Scientist: The target is adenosylcobinamide kinase from Myxococcia, possibly just one domain: MFTFVSGGLRSGKSNYALRRASELGAPPWLYVAPEIEGDDDLKARLARHRRDQDAIWRLKDAPEHLEHALDPELVDGHGAMVLDRFSLWLSGRLAAAPGVGDRALLDEVERLANRLYHCSIPVVLVTTEVGLGFLPAHVPDRRLVNVVGIANQILAERAGSVVFMVSGVAQRLR
The starting binder is an antibody Fv: VH: DVQLQESGPSLVKPSQTLSLTCSVTGDSITNSVVSWIRKFPGNRLEYMGYVYDKEYLNYNPSLKSRISITRDTSKNQYYLDLNSVTTEDTATYYCANIQLEYWGQGTLVTVSA VL: DIVLTQSPATLSVTPGNSVSLSCRASQSVSSQLHWYQQKSHESPRLLIKAASRRESGIPSRFSGSGSGTDFTLSINSVETEDFGMYFCQQRFRRNVTFGGGTKLEIK

Co-folded model of the target and the binder:
Amino acid sequence: MFTFVSGGLRSGKSNYALRRASELGAPPWLYVAPEIEGDDDLKARLARHRRDQDAIWRLKDAPEHLEHALDPELVDGHGAMVLDRFSLWLSGRLAAAPGVGDRALLDEVERLANRLYHCSIPVVLVTTEVGLGFLPAHVPDRRLVNVVGIANQILAERAGSVVFMVSGVAQRLR
Amino acid sequence: DVQLQESGPSLVKPSQTLSLTCSVTGDSITNSVVSWIRKFPGNRLEYMGYVYDKEYLNYNPSLKSRISITRDTSKNQYYLDLNSVTTEDTATYYCANIQLEYWGQGTLVTVSA
Amino acid sequence: DIVLTQSPATLSVTPGNSVSLSCRASQSVSSQLHWYQQKSHESPRLLIKAASRRESGIPSRFSGSGSGTDFTLSINSVETEDFGMYFCQQRFRRNVTFGGGTKLEIK
Repeated sequence: MFTFVSGGLRSGKSNYALRRASELGAPPWLYVAPEIEGDDDLKARLARHRRDQDAIWRLKDAPEHLEHALDPELVDGHGAMVLDRFSLWLSGRLAAAPGVGDRALLDEVERLANRLYHCSIPVVLVTTEVGLGFLPAHVPDRRLVNVVGIANQILAERAGSVVFMVSGVAQRLR
Repeated sequence: DVQLQESGPSLVKPSQTLSLTCSVTGDSITNSVVSWIRKFPGNRLEYMGYVYDKEYLNYNPSLKSRISITRDTSKNQYYLDLNSVTTEDTATYYCANIQLEYWGQGTLVTVSA
Repeated sequence: DIVLTQSPATLSVTPGNSVSLSCRASQSVSSQLHWYQQKSHESPRLLIKAASRRESGIPSRFSGSGSGTDFTLSINSVETEDFGMYFCQQRFRRNVTFGGGTKLEIK
């Protein structure tokens, strides 16, 4: 079973996920995200963990197919995992293969949800809540919002716990 | 390969502080994290805790107010202080890496009047 | 705390025979159950991690199975160097705990 965490930009969802994972299992802990280098605050907080083989947080870049982040050889030996920036990962998938249908990507998300459900360690998955703001005028941006929104529903349905972050405050939804 | 070794006094009087050092040696180790574990007479093992920094730490609740784990990263040494000991604290004390894969040889500490 | 109960407390076996050691958790630990061997005057040695993954350098006669609350360490064709204490350990929750141990001794 896993925890699904959503929220807007700067809602505190990553900080919540790190804290929650550290409560759910014994160290070391695994942190997986695409392009970790793109967040100055998170990068600064986690930077020393990249240079340390025995660091308490083990940082890995997200694989091309995110379901492989849950392979036993990566997961074993860690007490919990944070899968951060799911929406960014999905955005990258959409951009890399513009001819790939949305259905195929959502099927991949269904497989990820199944792997999360059966994972042997606690996982905290962090995504961006989309669709509460103005609709983008640009059609590819609307496609991303729709696909992320549907993917979030697939993941939240399989999660054992669902949390919404707003202004640094966690609201438990389930 | 990483090697850990415990050192400190083998005898401590009741009400005193038990102080142990874990020295870590090996290839390119710059910021290790160790756990402390003890084995009582009768072969019961008890996890005592770890400290990485002020944000990431955990002490066994049974030891909460008596235990302090600290480190000196410049020396790759990790310290266990256990305050107000009693004869029930007599045990073999081990340090190990955070994943409990590599253990020191252990040091027997006897608490006796 | 998650209590790990090991049985039997002592197991006597003739070398060449096979044995199974039991570890039961008071609540589910998923697959986060690990097995250690400790011989006289030595430190604990990790044998099996995550219920069934044998550590590098551990002989294939050692195997682990189980999930949730019931776990088994099996030793096929016990050898004389296998005698000693065996402990299970869980890391599923923040509280790391150990079982009480099983002593494997020569019959």
Where does it sit?

Colleague: Over the target's Pro27–Pro28 loop and neighboring Ile56, reaching Arg48, Asp76 and Pro122. All structures and effects here are computed, not measured. Numbering runs sequentially along each chain. Residues marked heavy or light are the antibody's, and the rest are the target's. Each variant is compared with the parent, the best design so far.

Scientist: Heavy Tyr50, in CDR-H2, rests against Pro27 and Ile56. What does heavy Tyr50→His do?

Colleague: Predicted binding is reduced, and no reliable pose emerges. The smaller, more polar ring probably covers these nonpolar residues less well.

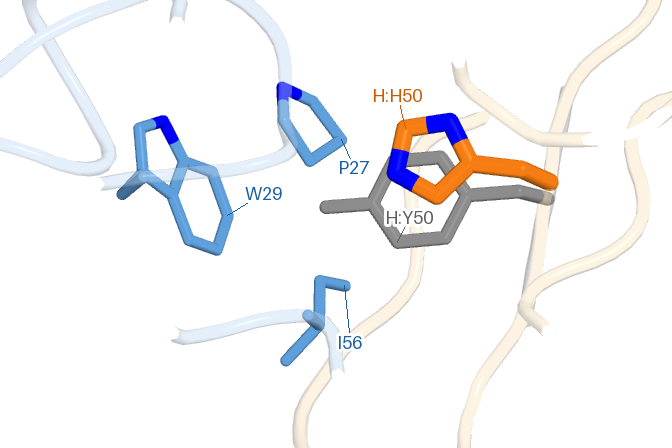
Heavy Tyr50→His overlaid on the parent's pose near Pro27, Trp29 and Ile56, with the old side chain gray, the new orange and target residues blue. Each close-up shows one of several predicted models, with close polar atoms joined by dashes; the discussion ignores those that don't recur across predictions.

Scientist: Heavy Gln99, in CDR-H3, touches Pro28 and hydrogen-bonds to Arg58. How about heavy Gln99→Leu?

Colleague: The calculation disfavors it and leaves the pose uncertain. Leucine cannot make that bond, and its branched bulk may fit poorly here.

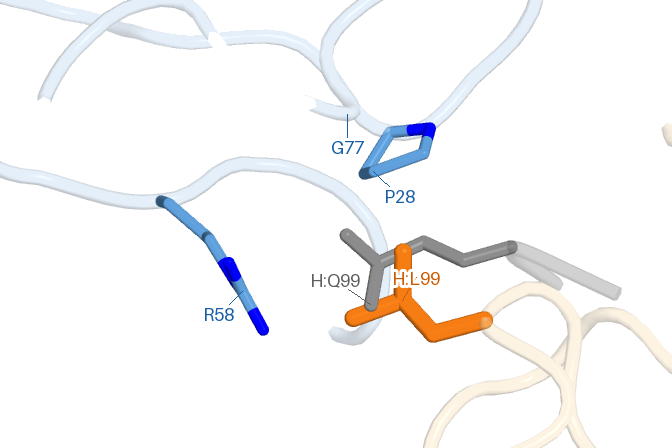
Heavy Gln99→Leu with Pro28, Arg58 and Gly77.

Scientist: In CDR-L2, light Arg53 lies against Glu73 and forms a salt bridge with Asp76. And light Arg53→Ile?

Colleague: That variant is predicted to bind more weakly, with no dependable pose. It likely suffers from replacing a complementary charge with hydrocarbon beside two acids.

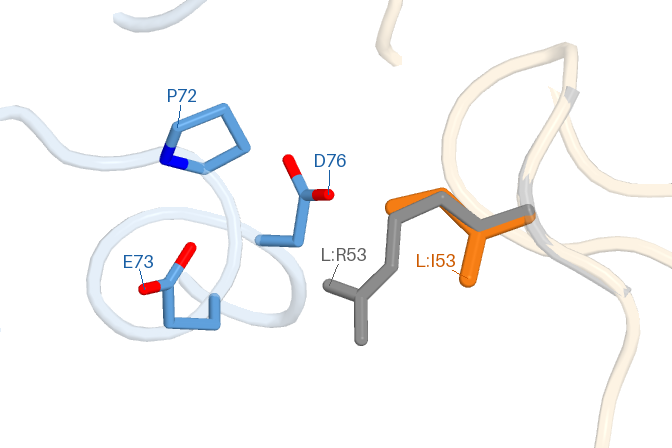
Light Arg53→Ile overlaid on the parent's pose near Pro72, Glu73 and Asp76.

Scientist: Back at the glutamine contacting Pro28 and Arg58, what about heavy Gln99→Thr?

Colleague: It is predicted to impair binding, and the pose is unresolved. Polarity alone seems insufficient. Threonine branches next to the backbone, so shape may be the problem.

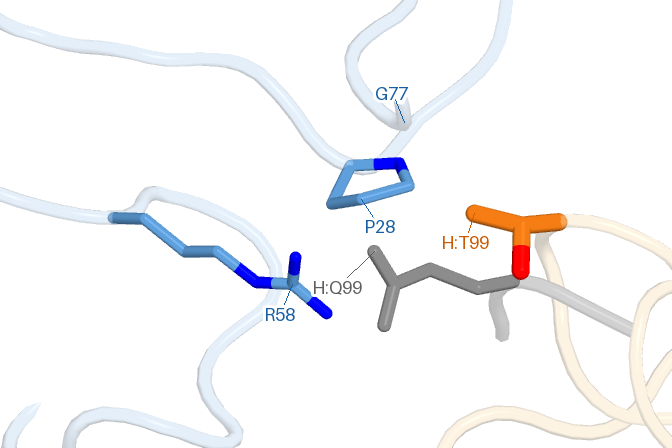
Heavy Gln99→Thr with Pro28, Arg58 and Gly77.

Scientist: Light Arg94, in CDR-L3, leans on Glu23. What happens with light Arg94→Gln?

Colleague: Predicted binding is improved, making this the parent. Glutamine hydrogen-bonds to the backbone of Ser22. Arginine had no salt bridge with Glu23, so a shorter, neutral side chain may suit this helix at little cost.

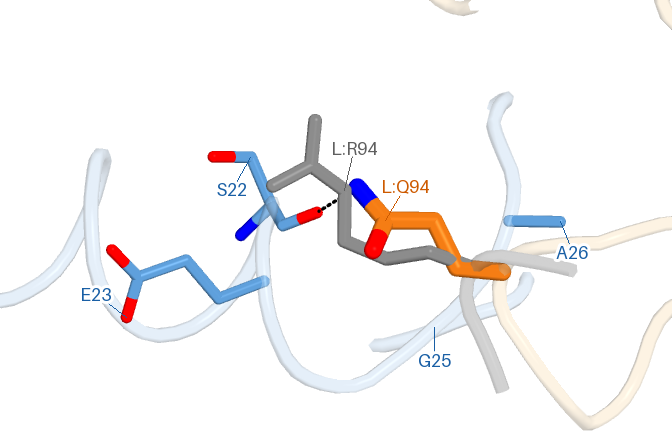
Light Arg94→Gln with Ser22, Glu23, Gly25 and Ala26.

Scientist: In the same loop, light Arg91 hydrogen-bonds to the backbone of Pro27. How does light Arg91→Tyr fare?

Colleague: It is strongly disfavored by the calculation, with no trustworthy pose. A rigid ring probably cannot reach that backbone oxygen as flexible arginine does.

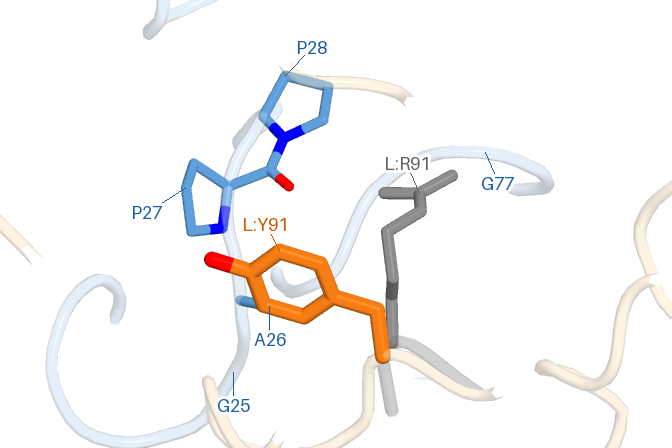
Light Arg91→Tyr overlaid on the parent's pose near Gly25, Ala26, Pro27, Pro28 and Gly77.

Scientist: Heavy Asn31, in CDR-H1, only grazes Arg48, Asp52 and Ala55 in this parent. What of heavy Asn31→Glu?

Colleague: Predicted binding is essentially unchanged, so the parent stays. Glutamate contacts Asp54, bringing like charges together. Elsewhere, light Arg91 gains a backbone hydrogen bond with Ala26, and light Phe92 packs against Pro122. These effects may cancel.

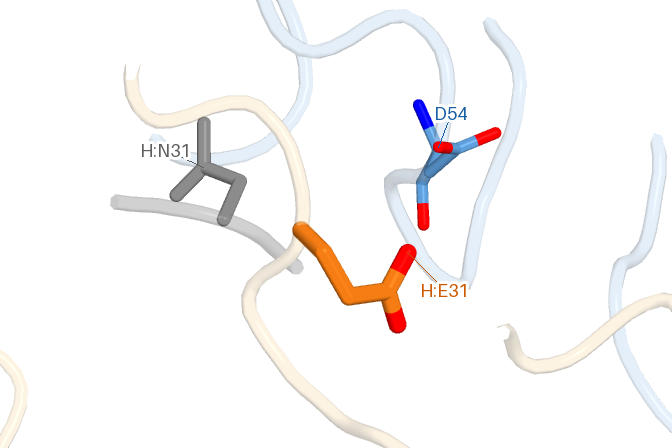
Heavy Asn31→Glu beside Asp54, with the parent overlaid on the variant's pose.

Scientist: Returning to the tyrosine on Pro27 and Ile56, what does heavy Tyr50→Asn give?

Colleague: Much weaker predicted binding and an uncertain pose. Together with histidine, this suggests the patch needs a broad, mostly nonpolar face.

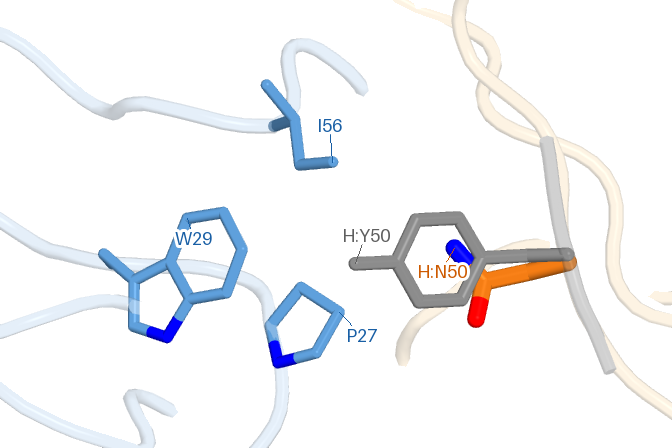
Heavy Tyr50→Asn overlaid on the parent's pose near Pro27, Trp29 and Ile56.

Scientist: Nearby, heavy Tyr52 packs against His49 and Ile56. And heavy Tyr52→Asp?

Colleague: Predicted binding is sharply reduced, and no pose is convincing. Aspartate likely forfeits the ring's packing while putting a charge beside hydrophobic Ile56.

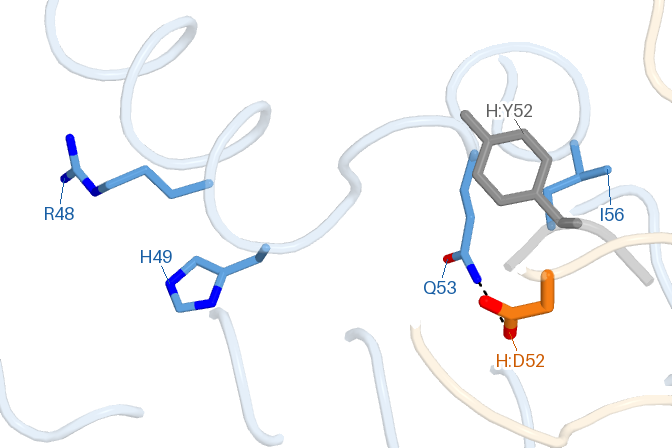
Heavy Tyr52→Asp with Arg48, His49, Gln53 and Ile56.

Scientist: Heavy Ile98, in CDR-H3, sits on Pro27 and Pro28. What about heavy Ile98→His?

Colleague: The calculation heavily disfavors it, without settling on a pose. The proline rings presumably suit an aliphatic partner better than a polar imidazole.

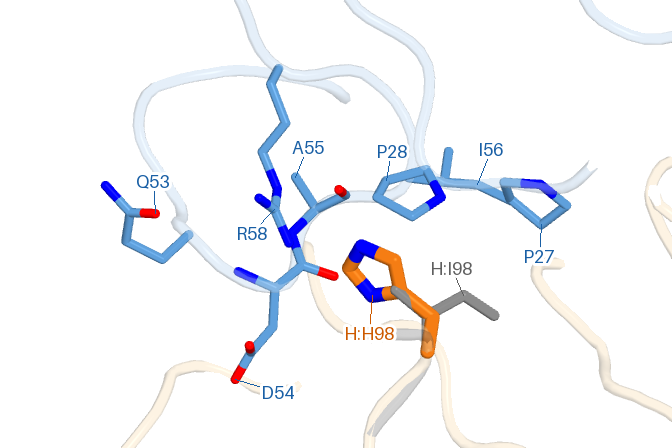
Heavy Ile98→His overlaid on the parent's pose near Pro27, Pro28, Ile56 and Arg58.

Scientist: Heavy Tyr56, in CDR-H2, contacts Ser22, Trp29, Arg48, His49 and Ile56, and both packs against and hydrogen-bonds to Trp57. How does heavy Tyr56→Asn do?

Colleague: It is predicted to bind far more weakly, with no reliable placement. Asparagine can hydrogen-bond but is probably too small to span this partly aromatic surface.

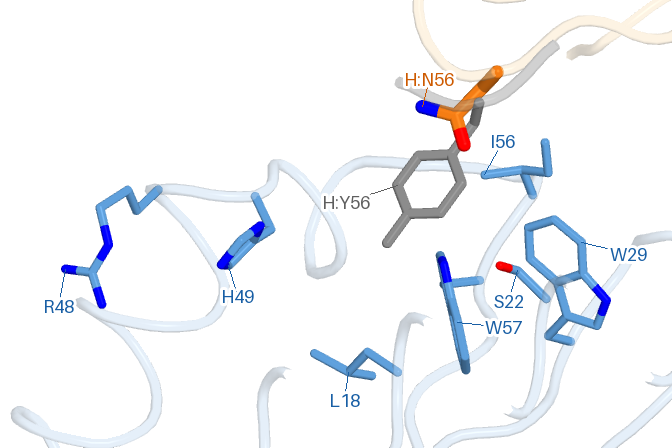
Heavy Tyr56→Asn with Ser22, Trp29, Arg48, His49, Ile56 and Trp57.

Scientist: Light Val96, in CDR-L3, just brushes Ala26. What follows from light Val96→Phe?

Colleague: It is predicted to impair binding severely, and the pose is unclear. So faint a contact doesn't explain that. The ring might crowd neighboring antibody loops.

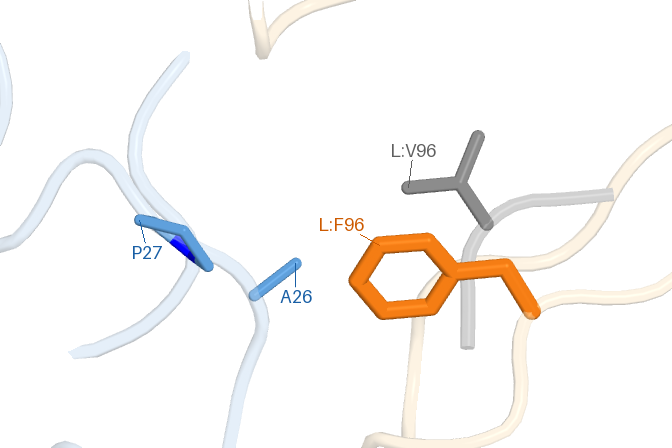
Light Val96→Phe with Ala26 and Pro27.

Scientist: Light Arg93, also in CDR-L3, makes only marginal contact with Ala26. And light Arg93→Gly?

Colleague: The calculation strongly favors it, and it becomes the parent. Glycine makes a backbone-to-backbone hydrogen bond with Ala26. Light Gln32 gains a bond to the backbone of Gly77, and light Lys49 packs against Asp76 and Gly77. Meanwhile, heavy Gln99 loses its bond to Arg58, and light Gln94 its bond to Ser22. Glycine's small size and flexibility may let the light chain settle closer.

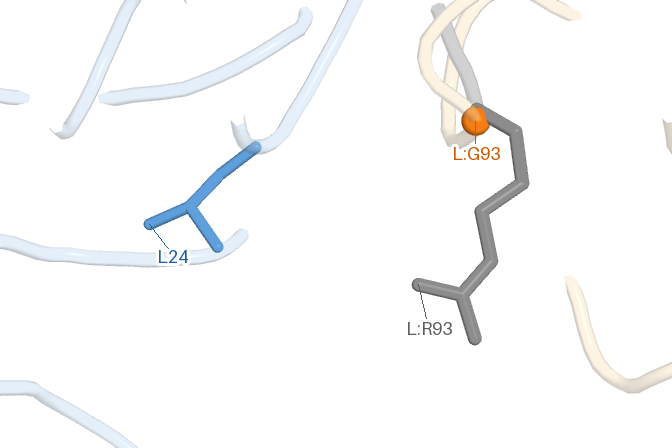
Light Arg93→Gly with Leu24.

Scientist: Heavy Gln99 now touches Pro28 and Gln53 and hydrogen-bonds to the backbones of Asp52, Gln53 and Ala55. What does heavy Gln99→Ala do?

Colleague: It is predicted to bind more tightly, so it is kept. Alanine retains only the Pro28 contact, but heavy Glu101 gains a salt bridge with Arg58, and light Gln32 packs against Ser120. A small side chain may make room for that bridge where branched leucine and threonine would not, though those variants had a different parent.

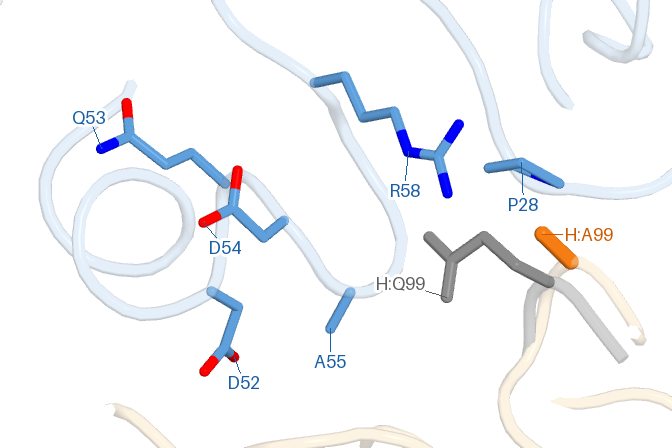
Heavy Gln99→Ala with Pro28, Asp52, Gln53, Asp54, Ala55 and Arg58.

Scientist: Which design is best overall?

Colleague: The one combining light Arg94→Gln/light Arg93→Gly/heavy Gln99→Ala. Its predicted binding is greatly improved over the start, and its modelled interface is confident: VH: DVQLQESGPSLVKPSQTLSLTCSVTGDSITNSVVSWIRKFPGNRLEYMGYVYDKEYLNYNPSLKSRISITRDTSKNQYYLDLNSVTTEDTATYYCANIALEYWGQGTLVTVSA VL: DIVLTQSPATLSVTPGNSVSLSCRASQSVSSQLHWYQQKSHESPRLLIKAASRRESGIPSRFSGSGSGTDFTLSINSVETEDFGMYFCQQRFGQNVTFGGGTKLEIK

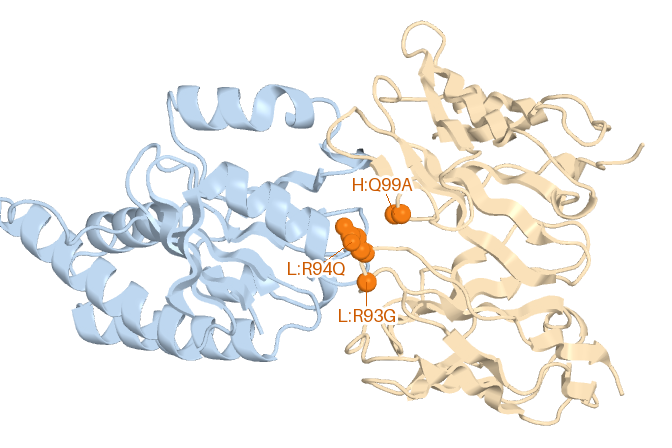
The final complex, with the target pale blue, the antibody pale orange and changed side chains as orange spheres.

Scientist: So what does this target want from a binder?

Colleague: The predictions favor a nonpolar and aromatic center: tyrosines at heavy 50, 52 and 56 around Ile56, and isoleucine at heavy 98 on Pro27. Smaller or more polar replacements are disfavored there.

Around it, they favor light Arg53 opposite Asp76, and light Arg91 bonding to the backbone of the Pro27 loop. Heavy Asp53 and heavy Glu55 pair with Arg48, and heavy Glu101 with Arg58, although no variant tests those acids directly.

They also favor shorter side chains at certain spots: glycine at light 93, glutamine at light 94 and alanine at heavy 99. Avoid leucine or threonine at heavy 99, isoleucine at light 53, and bulky rings at light 91 or 96.